An aspartate on a helix, with a second aspartate right beside it, marked this nanobody's site on the imidazole glycerol phosphate synthase subunit HisH. All structures and binding effects here were computed, and none was measured.

Target: MITIIDYKSGNLRSISNSFKKIGSKAIITGNPEEIANAKHLVLPGVGAFGTAMENIEPYKGLIYEHIDDGKPFLGICLGLQVLLSSSDEAPRVKGLDIFKGQVEKIPKGRKIPHMGWNQLKQVKNCPILDGLDGESFYFVHSYHAILDDDCNLSGTCDYGIDLTASISRDNVFATQFHPEKSGVPGLKILKNFVNL

Starting nanobody: EVQLLESGGGLVQPGGSLRLSCAASGFTISDKGMSWVRQAPGKGPEWVSGIDGFNGRTYYADSVKGRFTISRDNSKNTLYLQMNSLRAEDTAVYYCAKGGGFPREYGGIYYRGQGTLVTVSS

This is the structural model for those sequences.
């Protein structure tokens, strides 16, 4: 039911186990046919933007087709960042460009990386955030997304400035935090995603 | 390997009805965005209607809302367009398409068939 893309990045077991905890079947796969047949697609990720985009390259067409079919898509952590147009982490590498904008290093003034629990402020209606405004989630990142169009911003968190915590448009959702590491509120994100 | 075969076109009077069918092969339509696109003589293609690959939500161009209904029969792997209250301006070749089932500006049409002609004339 839930398809997790294995492009050799992310906390795949933790994500899969979190879906099992909420009563959902999840598969971890790099097989194009399984990805093409996904009903719900999850793009995880940790690490460097440039390496992630190299590893995602064989799957780009499948990701675009899934989204174009109106099927739910969830990006997690680096999986959010690769949805943007570009990143200062790898300036010559294009992202998936599903959301116009860029990823930049978090400004000096607070400890980098932003690591630990932080409170979500919901800034627009978003189905996966239903019932979760004000809850805390686990963050670990040194770069943050800056959208060209604020209508796609669904949640923020305060870390000296407002950092993008989640983005959404239509059937595409993404969180900078790790729902799979965020306890009961994190499982609720995943439950809301499954129930779309 | 993808093939889309449209049928059900013909000559009909204004105010009449037609049901178009599209038999799909080489893929299963139940979890894919599907659409109808039409092309009137001497004009460019016009997206008419779509059905998404998730919950089967349907979408319509303003010019056909309330008159046309898109549907699919997953057991027959067949897409349909029920066209009611037909007008002269609906005269076109109607194409079944894989893609365009979700109304995005950038949604791609991946395949389309050879089309079926609908003529609405007195």

Numbering runs sequentially along each chain, with no antibody scheme. The two aspartates were target D68 and D69. Binder G33 (CDR1) and G53 (CDR2) made backbone hydrogen bonds to D69, while F54 (CDR2) lay against target K39, H40, K71, P72 and L196.

## Round 1: R104D/Y110F

In CDR3, R104 sat near the like-charged target R169, and Y110 hydrogen-bonded to target D68. Swapping both sent computed binding far down. No reliable pose emerged, and the added acid could not be separated from the lost hydroxyl as the cause.

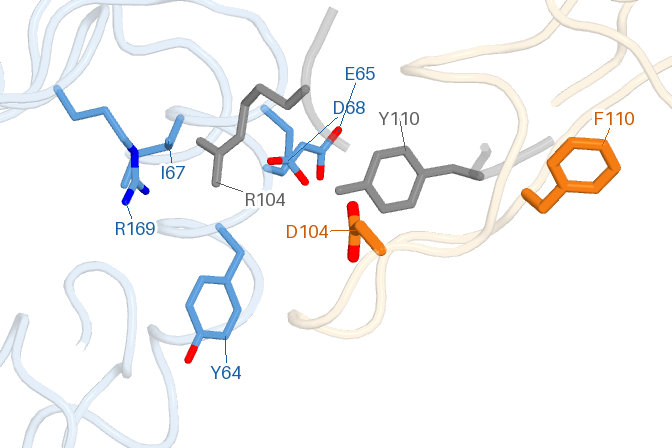
R104D/Y110F overlaid on the earlier pose, with old side chains gray, new ones orange, and target residues including D68 and R169 blue. Throughout, dashed lines are the polar contacts of just the one model drawn; some don't hold up in repeat predictions, and the text doesn't count them.

## Round 2: F102K

F102 in CDR3 rested against target G70 and D170. Lysine scored far below the start and left no dependable pose. It may have given up the ring's packing without finding a compensating interaction.

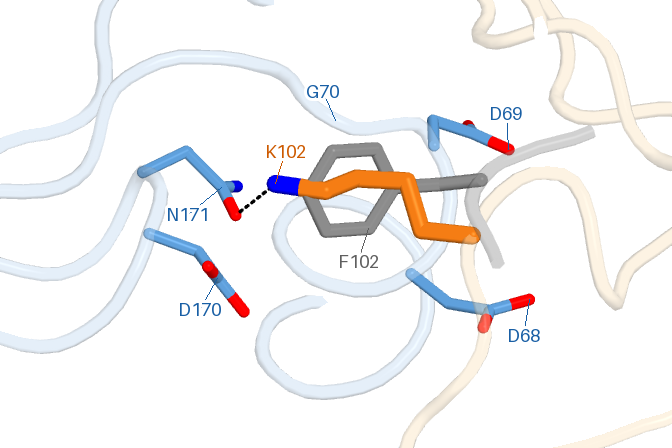
F102K near target D68, G70 and D170.

## Round 3: D31S

CDR1's D31 hydrogen-bonded to target K71 through its backbone. With serine, computed binding was essentially unchanged, and the swap was not kept. The bond survived, suggesting that it did not need an acidic side chain.

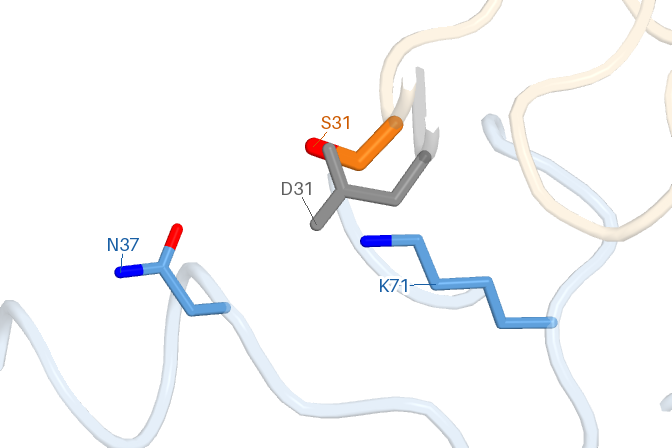
D31S beside target N37 and K71.

## Round 4: F102L

Leucine replaced the CDR3 ring that lay on target G70 and D170. The predicted effect was positive, making this the best design so far.

L102 packed against target D68 and G70. D68 also gained a backbone hydrogen bond from binder Y106 and contact with binder E105, despite their like charges, while F54 lost touch with target K39. The smaller side chain probably let CDR3 settle closer to D68.

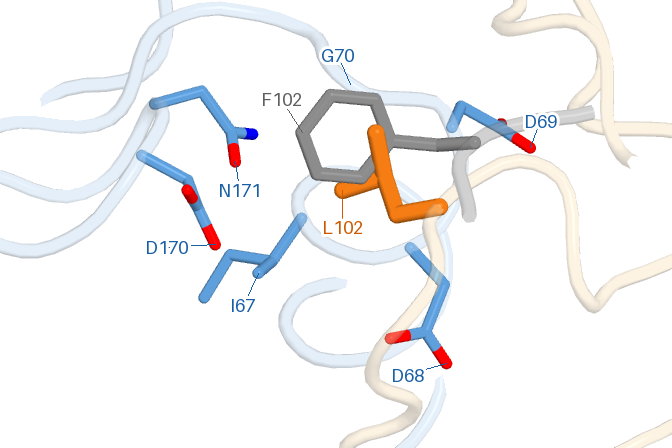
F102L among target D68, G70 and D170.

## Round 5: D31F

Phenylalanine took the place of binder D31, whose backbone bonded to target K71. The variant underperformed in silico. F31 leaned on target K39 but lost the hydrogen bond, apparently a poor exchange.

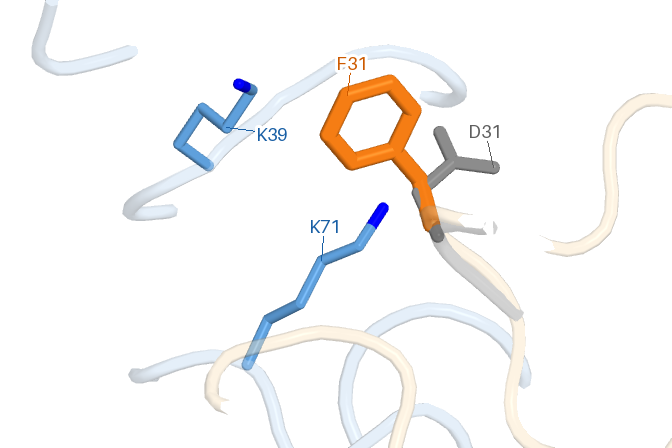
D31F with target K39 and K71.

## Round 6: L102M

Binder L102, in contact with target D68 and G70, became methionine. It scored about level with the best design so far, and leucine stayed. M102 touched target G70 and D170, just as the lower-ranked phenylalanine had, so these contacts alone did not explain the order.

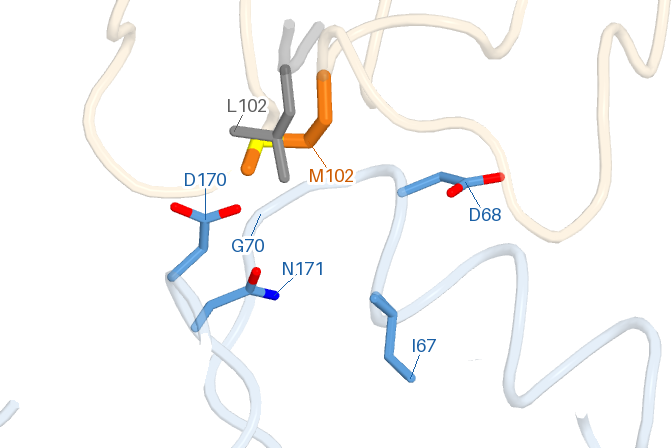
L102M near target D68, G70 and D170.

## Round 7: R104E

This swap reversed the charge of binder R104, still close to target R169. The predicted effect was strongly negative, with no trustworthy pose. Although glutamate could in principle pair with R169, the site also carried E65, D68, D69 and D170, and that overall acidity may have mattered more.

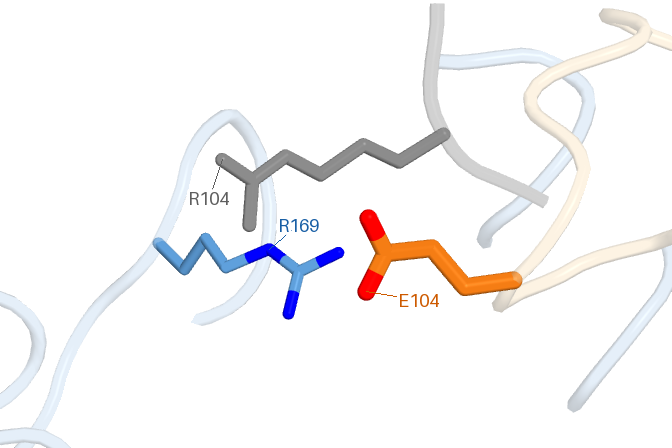
R104E laid onto the earlier pose beside target R169.

## Round 8: G100L

G100 in CDR3 had no lasting contact with the target. With leucine there, computed binding went up, and the swap was carried forward alongside F102L.

The pose shifted. L100 packed against target D68 and hydrogen-bonded to it through the backbone, as did the backbones of binder G101 and L102. Binder E105 left D68, and R104 left target R169, removing like-charge pairings. Leucine is less flexible than glycine and may have steadied a loop shape suited to D68.

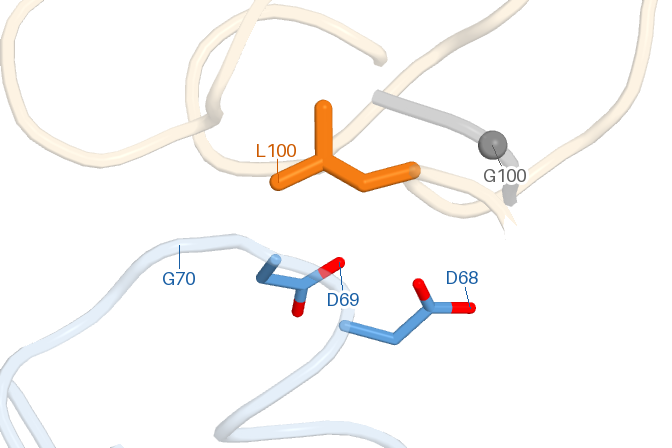
G100L next to target D68, D69 and G70.

## Round 9: D31E

Binder D31, with its backbone bond to target K71, was lengthened by one methylene. This scored below the best design so far. E31 lost the bond and only grazed target D69. Taken with serine and phenylalanine, that suggested a short side chain mattered more here than charge.

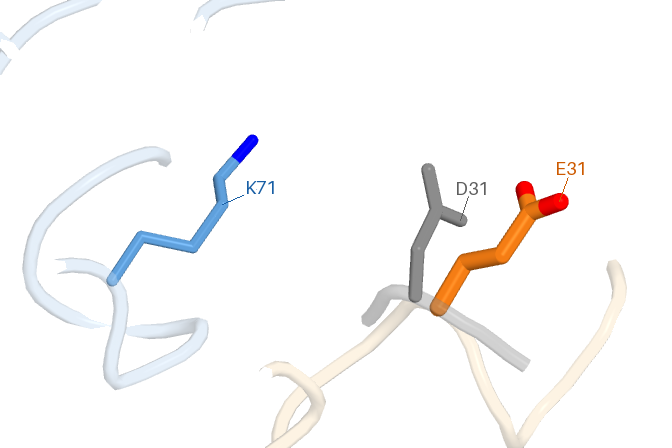
D31E beside target K71.

## Round 10: D52Q/L100F

D52 in CDR2 brushed target D69 and G70, while L100 held target D68 through packing and backbone bonds. The double swap underperformed badly in silico and could not be placed with confidence. Both new residues were larger, so crowding was plausible, but neither was tested alone.

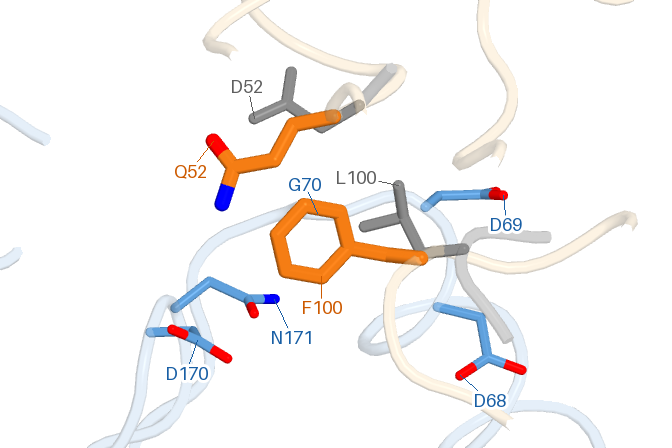
D52Q/L100F around target D68, D69 and G70.

## Round 11: K98L/R104Y

In CDR3, K98 formed a salt bridge with target E65, and R104 now only skimmed target D68. Computed binding dropped sharply when both were replaced, and no convincing pose remained. Removing the bridging lysine, or positive charge generally, could have been costly at this acidic site, though neither swap was isolated.

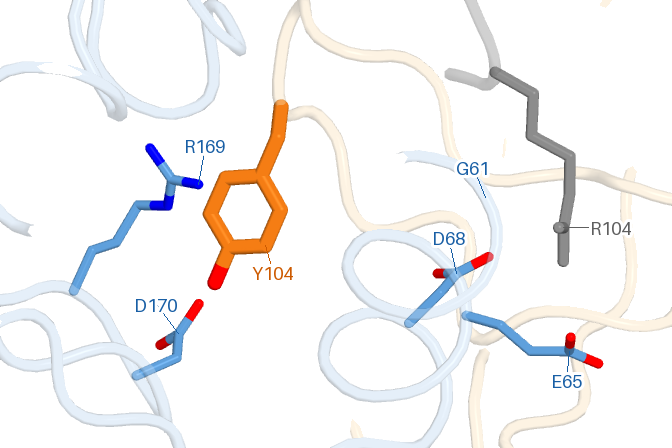
R104Y superimposed on the earlier pose near target E65, D68 and R169.

## Round 12: G33K

Lysine replaced CDR1's G33, whose backbone bonded to target D69. The variant scored far below the best design so far, and its pose was uncertain. The charge looked complementary, but a backbone so near the target probably left no room for a long side chain.

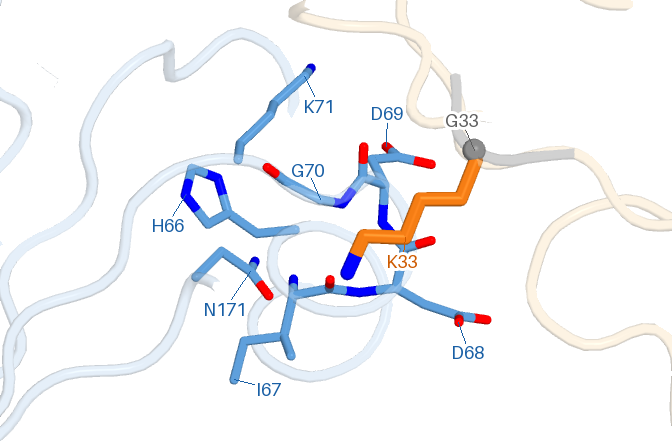
G33K overlaid on the earlier pose among target D68, D69 and K71.

## Round 13: L102R/P103M

Binder L102 lay against target I67 and D68 and made a backbone bond to D68, while its neighbour P103 had no consistent contact. The predicted effect of swapping both was strongly positive, and both were kept.

R102 retained the backbone bond, packed and formed a salt bridge with target D170, and hydrogen-bonded to target N171. M103 nestled against target Y64, I67, D68 and I98 and added its own backbone bond to D68. Arginine's broad guanidinium may have managed what lysine could not in the earlier loop, while methionine offered nonpolar reach and the backbone NH that proline lacks. How the gain divided between them remained unknown.

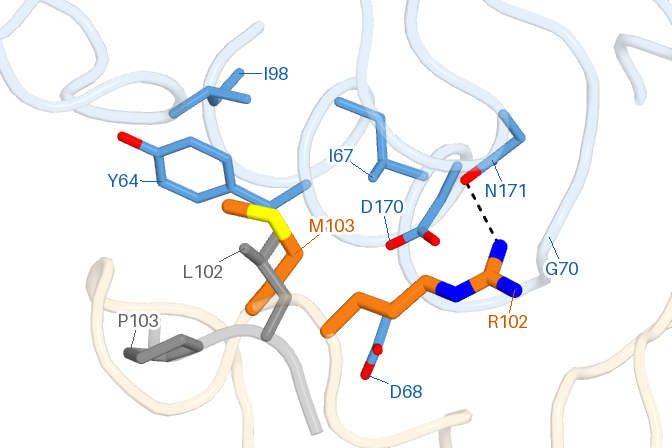
L102R/P103M with target Y64, I67, D68, I98, D170 and N171.

## Round 14: K32R/Y106K

K32 in CDR1 rested on target D69, and Y106 in CDR3 lay across target D97 and K100. Changing both drove computed binding far down, leaving no reliable pose. Lost aromatic packing was one possible cause, but the bulkier arginine could also have contributed.

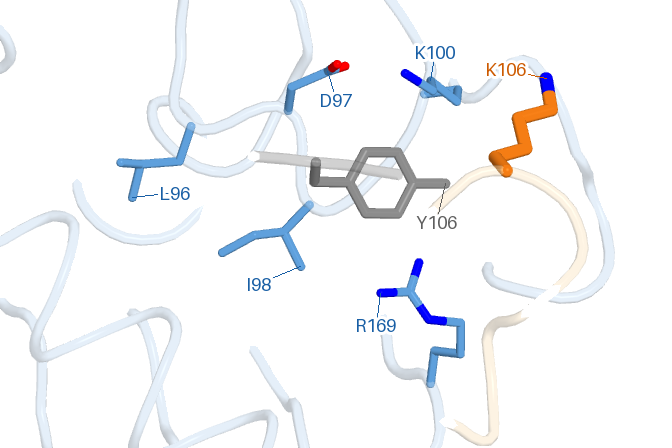
Y106K laid onto the earlier pose near target D97, I98 and K100.

## Round 15: D52K/Y106E

Binder D52 lightly touched target D69 and G70, and Y106 still covered target D97 and K100. This pair of swaps underperformed by a wide margin in silico. Without a credible pose, crowding by the lysine and repulsion between the glutamate and D97 were only guesses.

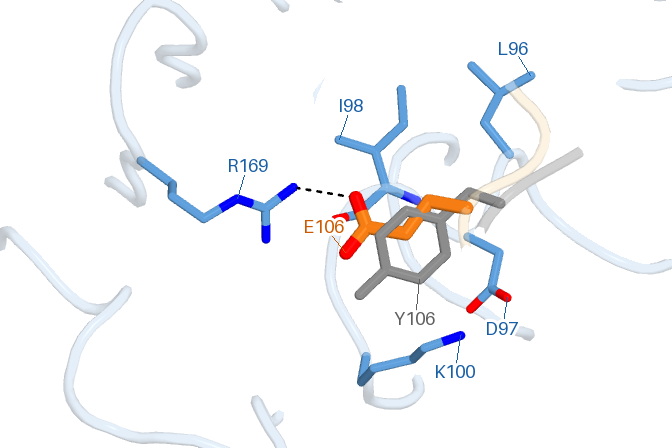
Y106E beside target D97, I98 and K100.

## Round 16: Y106D

Aspartate replaced the binder tyrosine lying on target D97 and K100, with nothing else changed. Computed binding went down. D106 held no persistent target contact, which suggested that the ring's packing had been useful.

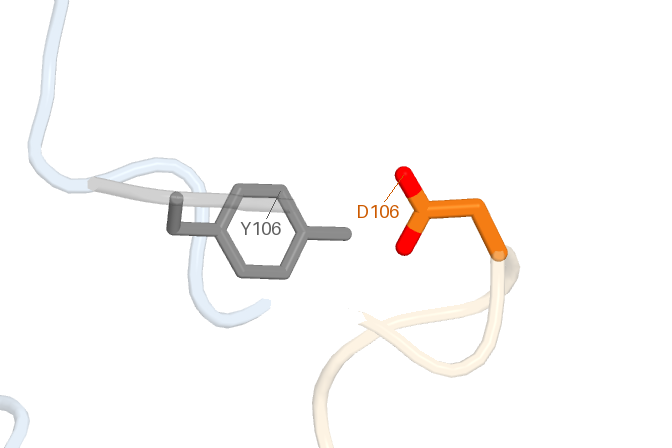
Y106D with the old binder laid onto the new pose and no target residue close enough to draw.

## The best design and what the site favored

The best design overall came from round 13. It differed from the start by G100L/F102R/P103M, far outperformed it in silico, and had a confidently predicted interface.

Final nanobody: EVQLLESGGGLVQPGGSLRLSCAASGFTISDKGMSWVRQAPGKGPEWVSGIDGFNGRTYYADSVKGRFTISRDNSKNTLYLQMNSLRAEDTAVYYCAKGLGRMREYGGIYYRGQGTLVTVSS

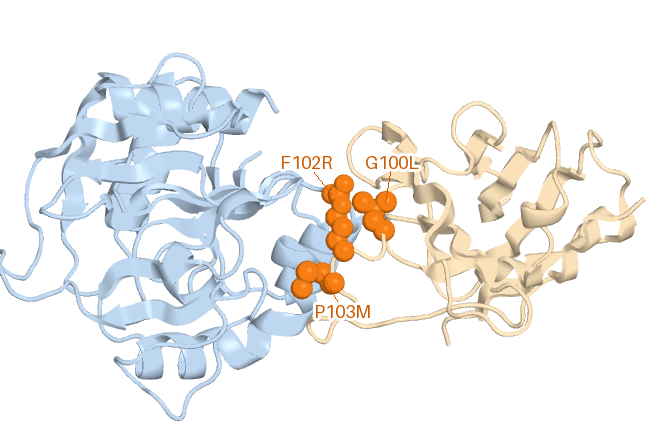
The whole final complex, with the target pale blue, the binder pale orange and the G100L/F102R/P103M side chains as orange spheres.

The predictions favored a CDR3 whose backbone, from positions 100 to 103, hydrogen-bonded to target D68. The preferred side chains were leucine at 100 and, as a pair, arginine at 102 for target D170 and N171 with methionine at 103 for the hydrophobic patch of Y64, I67 and I98. Around that core, the binder kept K98 for target E65, an aromatic at 106, glycine at 33 and a short residue at 31. Binder G53 and F54 also carried the modelled interface, though neither was varied.

The predictions argued against longer side chains at binder positions 31 and 33, acids at 104 or 106, and lysine at 102, at least in the starting loop. Changes to K32, D52, K98 and Y110 fared poorly too, but were tried only in pairs, so their individual costs stayed unresolved.